# Designing a minibinder for a Streptomyces ASCH domain-containing protein

Target, the ASCH domain-containing protein: MTAWERFNNRVLSITPAEPGWQVHVEHRTVTPTESRVDEEHLYPVVTWALVESEGRSGETSTHVEPVFYDESALRNATEYRRIFSDPAPAPGEPKLLVHIELRQP

Starting binder: SNQLRQAIRAILERLINRAVIGDEKNRKQVLRLKVEVRLLKEAGGGEGEGERQAEIARKEREIQILKRIIARIKQALARLRAALAAV

In silico complex, binder last:
């Protein structure tokens, strides 16, 4: 994540999550003809983060995201996607996308 | 003292951040190498089969090296975070 991206998405507050909530994370390779899951993980949700994001036109919005420990660091879902995705790879290379889905206890 | 404690905390936080960034780079490279290996394996036989298999072997070796580095970074992070908690 670049410094600009971190500046344009910020955590306003956090609150503890109830036990049992998880995120299901899929790392996918996507081509015009197929989508394949390369890795998947289940991580426990630690907190809920209220995240402010800024759109391309300068408008702001807020939403709630899970914060989970991915074996290396605590990350919210937006941060995780930005770190581990490569949606605009070099020509001829497949896209690397991250899909994240909440799982209720 | 408070000043010494704060300096130690700042150093540990900096080291943790550098290790996290290194972990991110290495994990992303492993994912990319896995995709490259799959694409090479899915290519058919034909001319260059020996070169293709050698390239697969090199990439698989690099994946294993990176996985060891990632494991060492996780161990370092655990030690750094324990040290930070003790400050």
């Amino acid at each position: 994540m670049t410094a600009w991206e971190r500046f344009n998405n910020r955590v306003l507050s956090i609150t503890p999550a109830e036990p049992g909530w998880q995120v299901h994370v899929e790392h996918r390779t996507v081509t015009p003809t197929e989508s394949r899951v390369d890795e998947e993980h289940l991580y426990p949700v630690v907190t809920w983060a209220l995240v402010e994001s800024e759109g391309r036109s300068g408008e702001t919005s807020t939403h709630v995201e899970p914060v989970f420990y991915d074996e290396s660091a605590l990350r919210n879902a937006t941060e995780y996607r930005r770190i581990f995705s490569d949606p605009a790879p070099a020509p001829g290379e497949p896209k690397l996308l991250v899909h994240i889905e909440l799982r209720q206890p | 003292s408070n000043q010494l404690r704060q300096a130690i905390r700042a150093i540990l936080e900096r080291l943790i951040n550098r290790a996290v960034i290194g972990d991110e780079k290495n994990r992303k490279q492993v994912l990319r190498l896995k995709v490259e290996v799959r694409l090479l394996k899915e290519a058919g036989g034909g001319e260059g089969e020996g070169e293709r298999q050698a390239e697969i072997a090199r990439k698989e070796r690099e994946i294993q090296i990176l996985k060891r580095i990632i494991a060492r970074i996780k161990q370092a992070l655990a030690r750094l975070r324990a040290a930070l908690a003790a400050v």

All structures and outcomes here are computed rather than measured.

## Charged positions on helix 1

Problem: Does R27S compromise predicted recognition of the target?

Solution: Yes, severely, compared with the starting binder, our first incumbent. Binder R27 forms a salt bridge with target D70 and packs against F84, though it lies near the like-charged R75. Serine has neither the charge nor the reach, which may be why the mutant finds no reliable binding position.

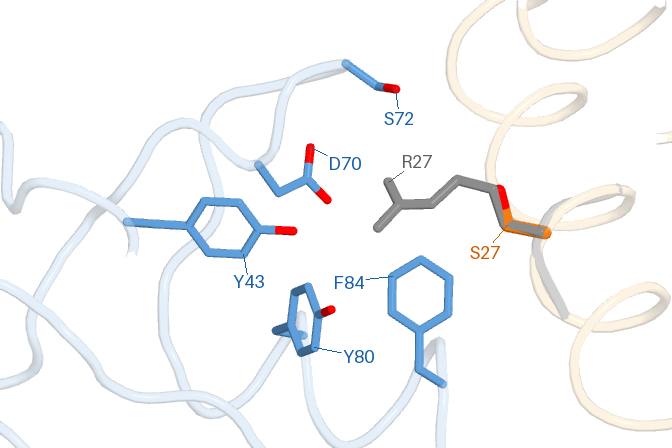
R27S overlaid on the earlier pose near target D70 and F84, with the old side chain gray, the new orange and target residues blue. These views use one predicted model apiece and draw its polar contacts as dashes; some don't hold up in repeat predictions, and the text doesn't count them.

Problem: Is E42Y predicted to strengthen or weaken binding?

Solution: It is predicted to weaken it greatly. Binder E42 pairs with target R36. Neutral, bulky tyrosine cannot form that salt bridge, and the modelled complex becomes uncertain.

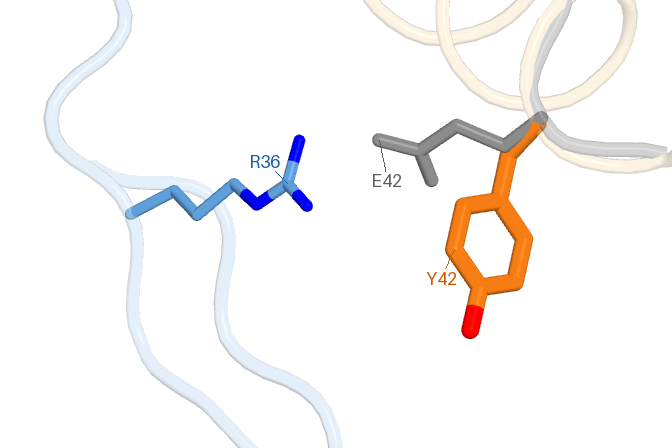
E42Y overlaid on the earlier pose beside target R36.

Problem: Do the predictions recommend R27I for affinity maturation?

Solution: No; it seems to undermine binding badly. Isoleucine offers a hydrophobic surface for target F84 but nothing for D70, and no convincing complex emerges. Hydrophobicity alone apparently cannot replace arginine.

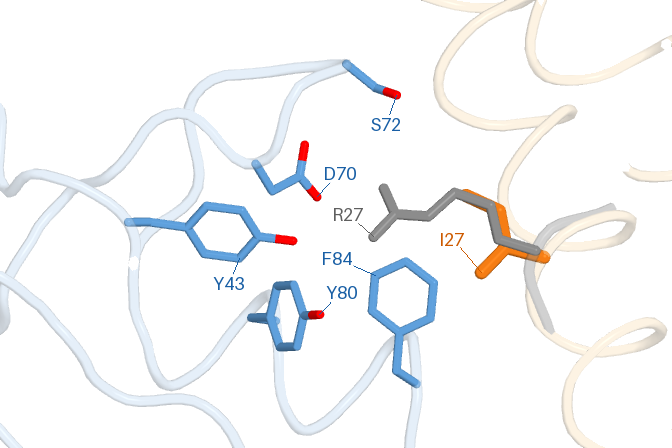
R27I overlaid on the earlier pose near target D70, Y80 and F84.

## The middle of helix 1

Problem: Would V35A be expected to bind less well than the incumbent?

Solution: No, it is predicted to bind better, and becomes the incumbent. Valine only grazes target T29, D38, P94 and L96, whereas alanine rests against T29 and P94. The smaller side chain may let the helix settle closer: binder K34 now packs against target E39, and binder L39 against target T31. Binder E36 also comes near the like-charged target E93.

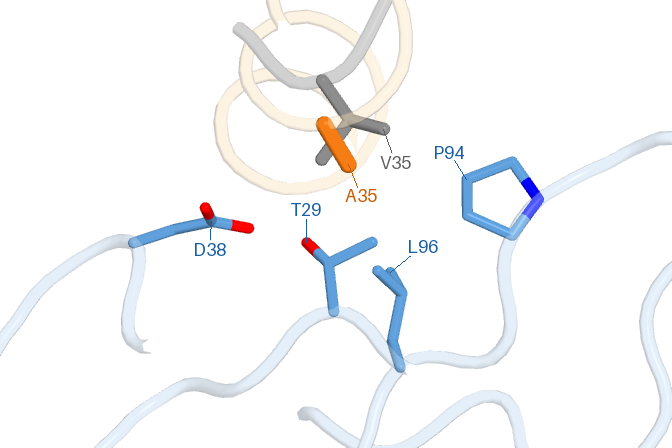
V35A among target T29, D38, P94 and L96.

Problem: Does R27H compromise modelled recognition?

Solution: Yes, heavily. Histidine is shorter than arginine and mostly neutral, so it probably cannot sustain the salt bridge to target D70. Like serine and isoleucine, it leaves the binder's placement unresolved.

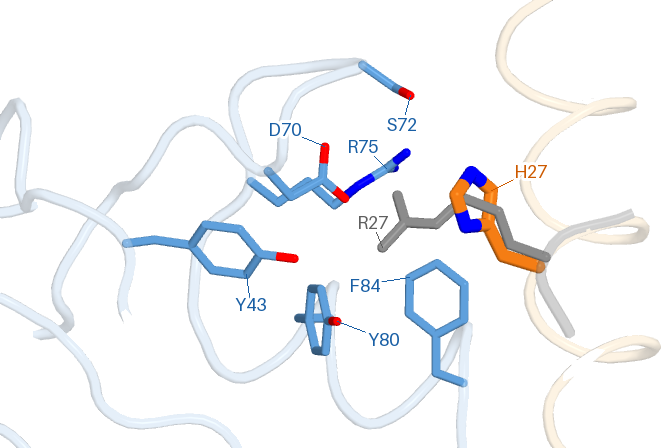
R27H overlaid on the earlier pose near target D70, R75 and F84.

Problem: Is E36Q predicted to strengthen or weaken binding?

Solution: Neither; predicted binding stays about the same, and the incumbent stands. Binder E36 lies against target P94 and near the negative E93. Glutamine removes the like charge but loses the P94 packing and only brushes E93, so the effects may cancel.

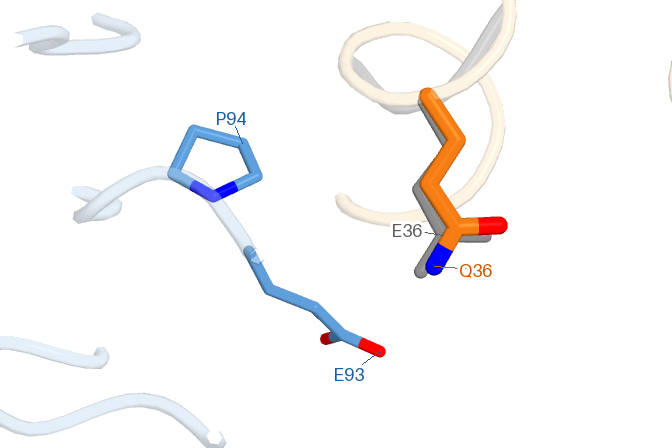
E36Q beside target E93 and P94.

## Along the length of helix 1

Problem: Should I11V go into affinity maturation?

Solution: It is optional; predicted binding seems unaffected, and the swap is not kept. Neither residue makes lasting contact with the target. Elsewhere, binder K34 stops packing against target E39 and binder R38 loses its hydrogen bond to target T29, at no evident cost.

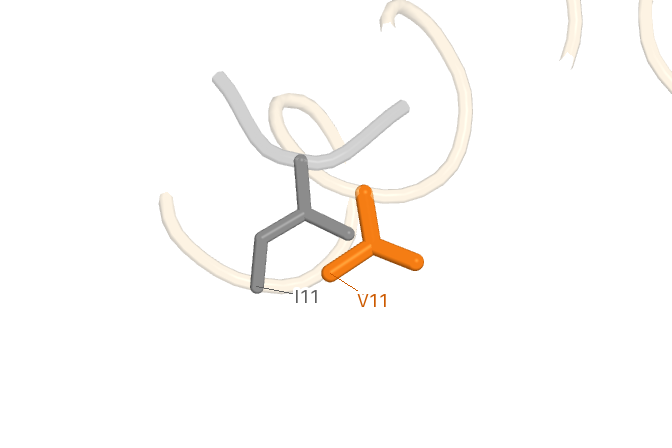
I11V, with no target residue close enough to draw.

Problem: Would L39A be expected to bind less well than the incumbent?

Solution: Yes, far less well in the prediction. Binder L39 packs against target T31 and P94. Alanine is probably too short to span them, and the mutant has no dependable docking position.

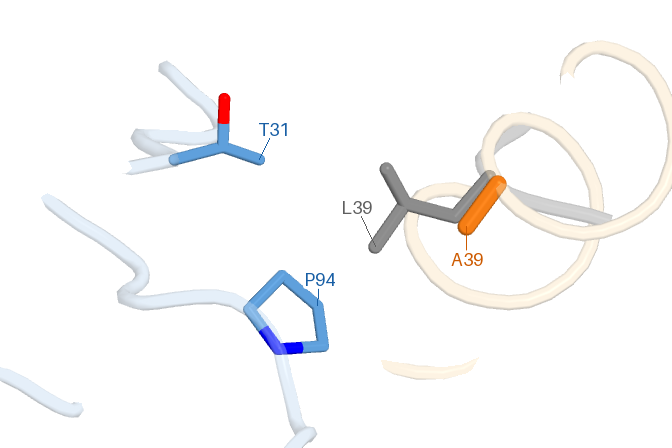
L39A overlaid on the earlier pose near target T31 and P94.

Problem: Does R32Q compromise predicted recognition?

Solution: Yes, sharply. Binder R32 forms salt bridges with target D86 and E93. Glutamine can hydrogen-bond but has no charge to offer this acidic pair, a likely reason the complex becomes ill-defined.

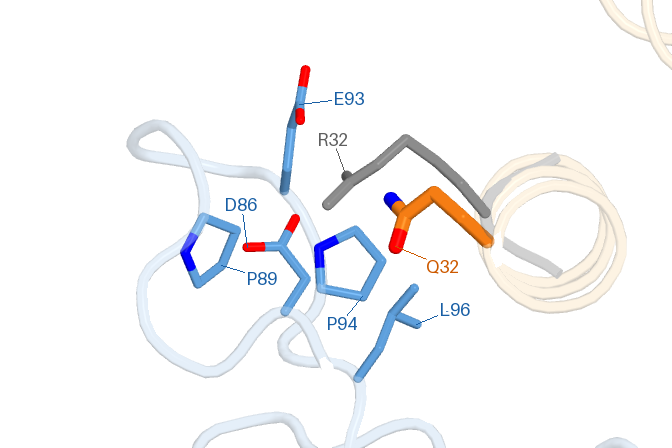
R32Q overlaid on the earlier pose near target D86 and E93.

Problem: Is E24P predicted to strengthen or weaken binding?

Solution: It is predicted to weaken it drastically. Binder E24 packs against target R75 and I83 and pairs with R75's charge, despite the nearby acidic E79. Proline removes that salt bridge and may distort the helix; either could explain why no trustworthy arrangement appears.

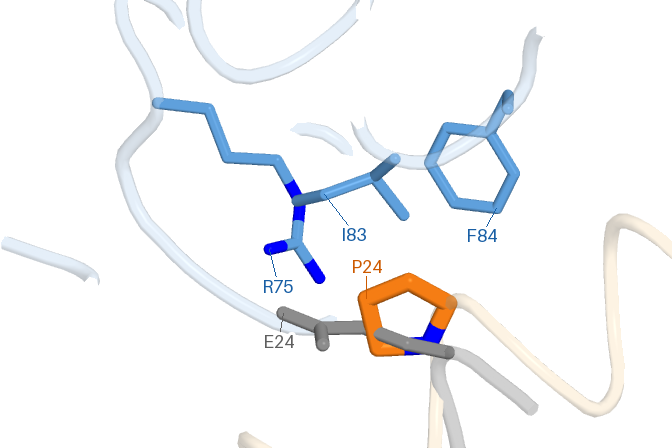
E24P overlaid on the earlier pose near target R75, I83 and F84.

Problem: Do the predictions recommend L31N for affinity maturation?

Solution: No; it seems to damage binding severely. Binder L31 lies against target H27 and E39. Both are polar, yet their ring face and carbon stem can accept nonpolar packing. Shorter, polar asparagine probably covers them poorly, and the docking becomes uncertain.

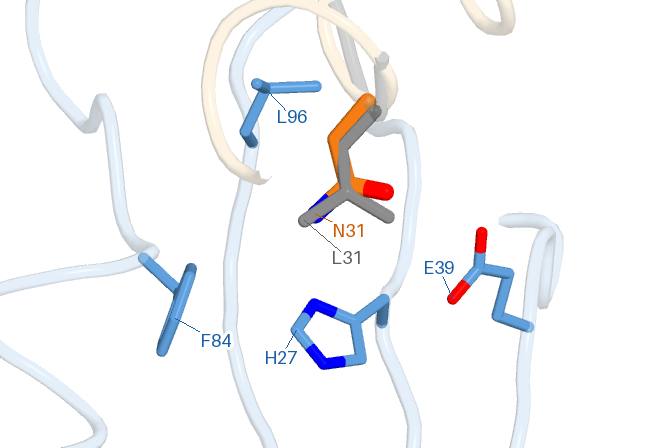
L31N overlaid on the earlier pose near target H27, E39 and F84.

Problem: Would A35R be expected to bind less well than the incumbent?

Solution: Yes, predicted binding is much poorer. Binder A35 fits against target T29 and P94, and with arginine no credible complex forms. Since alanine also beats valine, lack of room is the likely cause.

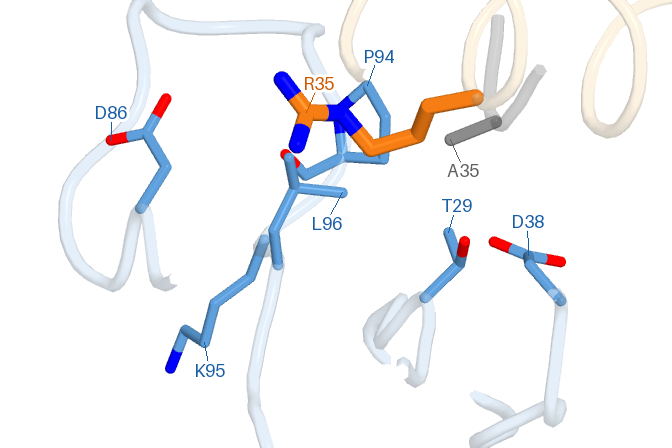
A35R overlaid on the earlier pose near target T29, D38, P94 and L96.

Problem: Does V20E compromise modelled recognition?

Solution: Yes, profoundly. Binder V20 makes a nonpolar contact with target A73. Glutamate would press a charge against that methyl group, which may explain why the mutant never settles into a clear position.

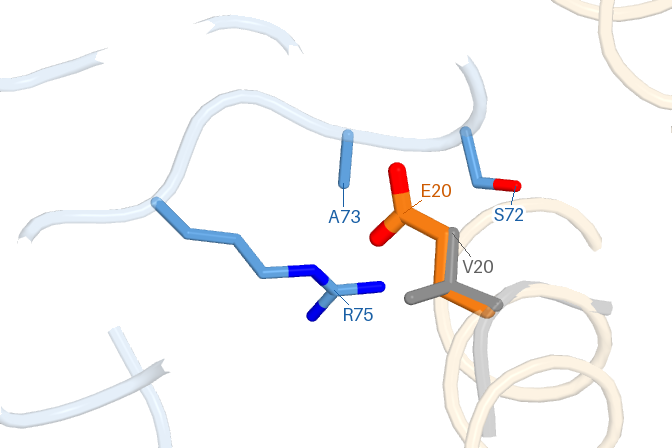
V20E overlaid on the earlier pose near target S72, A73 and R75.

## Helix 2 and the central stretch of helix 1

Problem: Is I69K predicted to strengthen or weaken binding?

Solution: It is predicted to strengthen it, and joins V35A in the incumbent. Neither isoleucine nor lysine at this position on the binder's helix 2 touches the target consistently, so the contacts do not explain the gain.

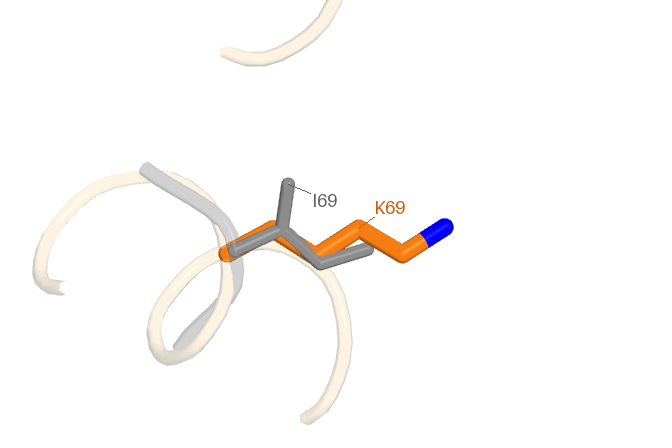
I69K, with no target residue close enough to draw.

Problem: Do the predictions recommend K28V for affinity maturation?

Solution: No; it seems to undermine binding badly. Binder K28 hydrogen-bonds to the backbone of target I83 and S85 and packs against F84. Valine's short side chain cannot donate those bonds, and the binder's placement becomes doubtful.

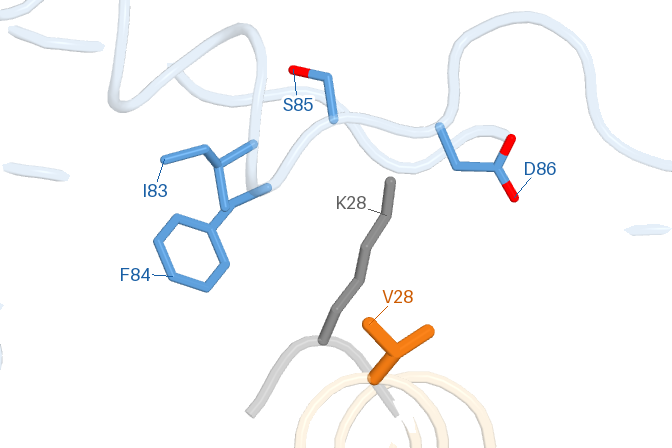
K28V overlaid on the earlier pose near target I83, F84 and S85.

Problem: Would A35V be expected to bind less well than the incumbent?

Solution: Yes, it is predicted to bind less well, so alanine stays. The restored valine trades packing against target T29 and P94 for glancing contact with them, D38 and L96. Binder R27 gains a hydrogen bond to target D70's backbone, but binder K28 loses its bond to target S85, and binder R38 its salt bridge to target E34. The preference for a small residue holds with I69K present.

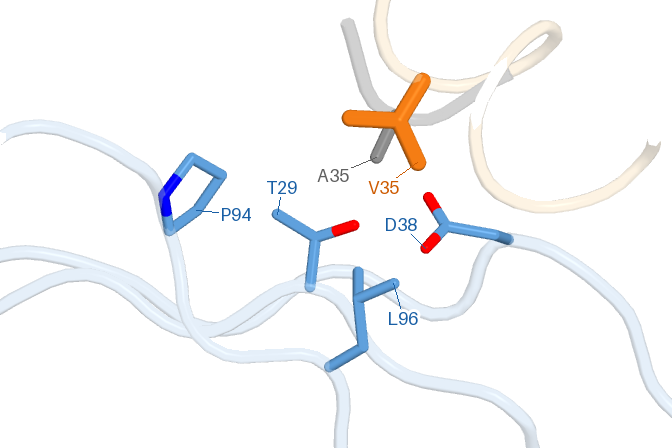
A35V among target T29, D38, P94 and L96.

Problem: Does R38G compromise predicted recognition?

Solution: No, predicted recognition improves, and this mutant becomes the incumbent. Binder R38 forms salt bridges with target E34 and D38, but also presses against the like-charged target R36. Glycine gives up both bridges and only skims R36. Meanwhile, binder L31 gains packing against target F84 and binder K34 against target D38, while binder K28 loses its bond to target S85. Relief from crowding and repulsion may outweigh the lost bonds.

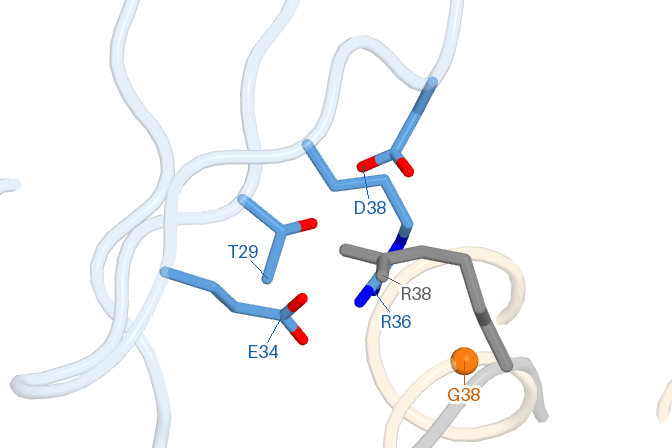
R38G near target T29, E34, R36 and D38.

## What the target wants

The best design is V35A+R38G+I69K, predicted to bind far better than the starting binder, with a confidently modelled interface.

Final binder: SNQLRQAIRAILERLINRAVIGDEKNRKQVLRLKAEVGLLKEAGGGEGEGERQAEIARKEREIQILKRKIARIKQALARLRAALAAV

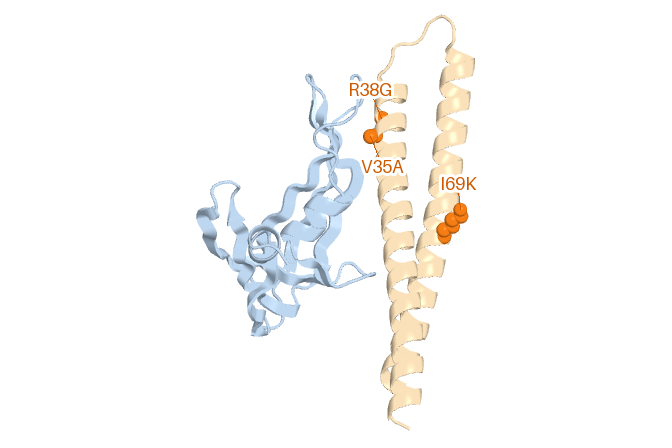
The final complex, with the target pale blue, the binder pale orange and the changed side chains as orange spheres.

The predictions favor keeping the charged anchors on the binder's helix 1. Acidic E24 and E42 meet target R75 and R36, respectively. Long, basic R27 and R32 reach target D70 and D86, while K28 bonds to the backbone of target I83.

They also favor nonpolar side chains at binder V20 (against target A73), L31 (against target H27, E39 and F84) and L39 (against target P94). Binder positions 35 and 38 do best small, as alanine and glycine, and lysine is preferred at 69 for unclear reasons.

Binder D23, L77 and R81 contact target S72, while binder K34 and K74 pair with target E39 and E71, though none was swapped. Binder positions 11 and 36 tolerate the conservative swaps tried.

The predictions argue against neutralizing the anchors, putting proline at 24, making 20 or 31 polar, trimming 39 to alanine, or adding bulk at 35.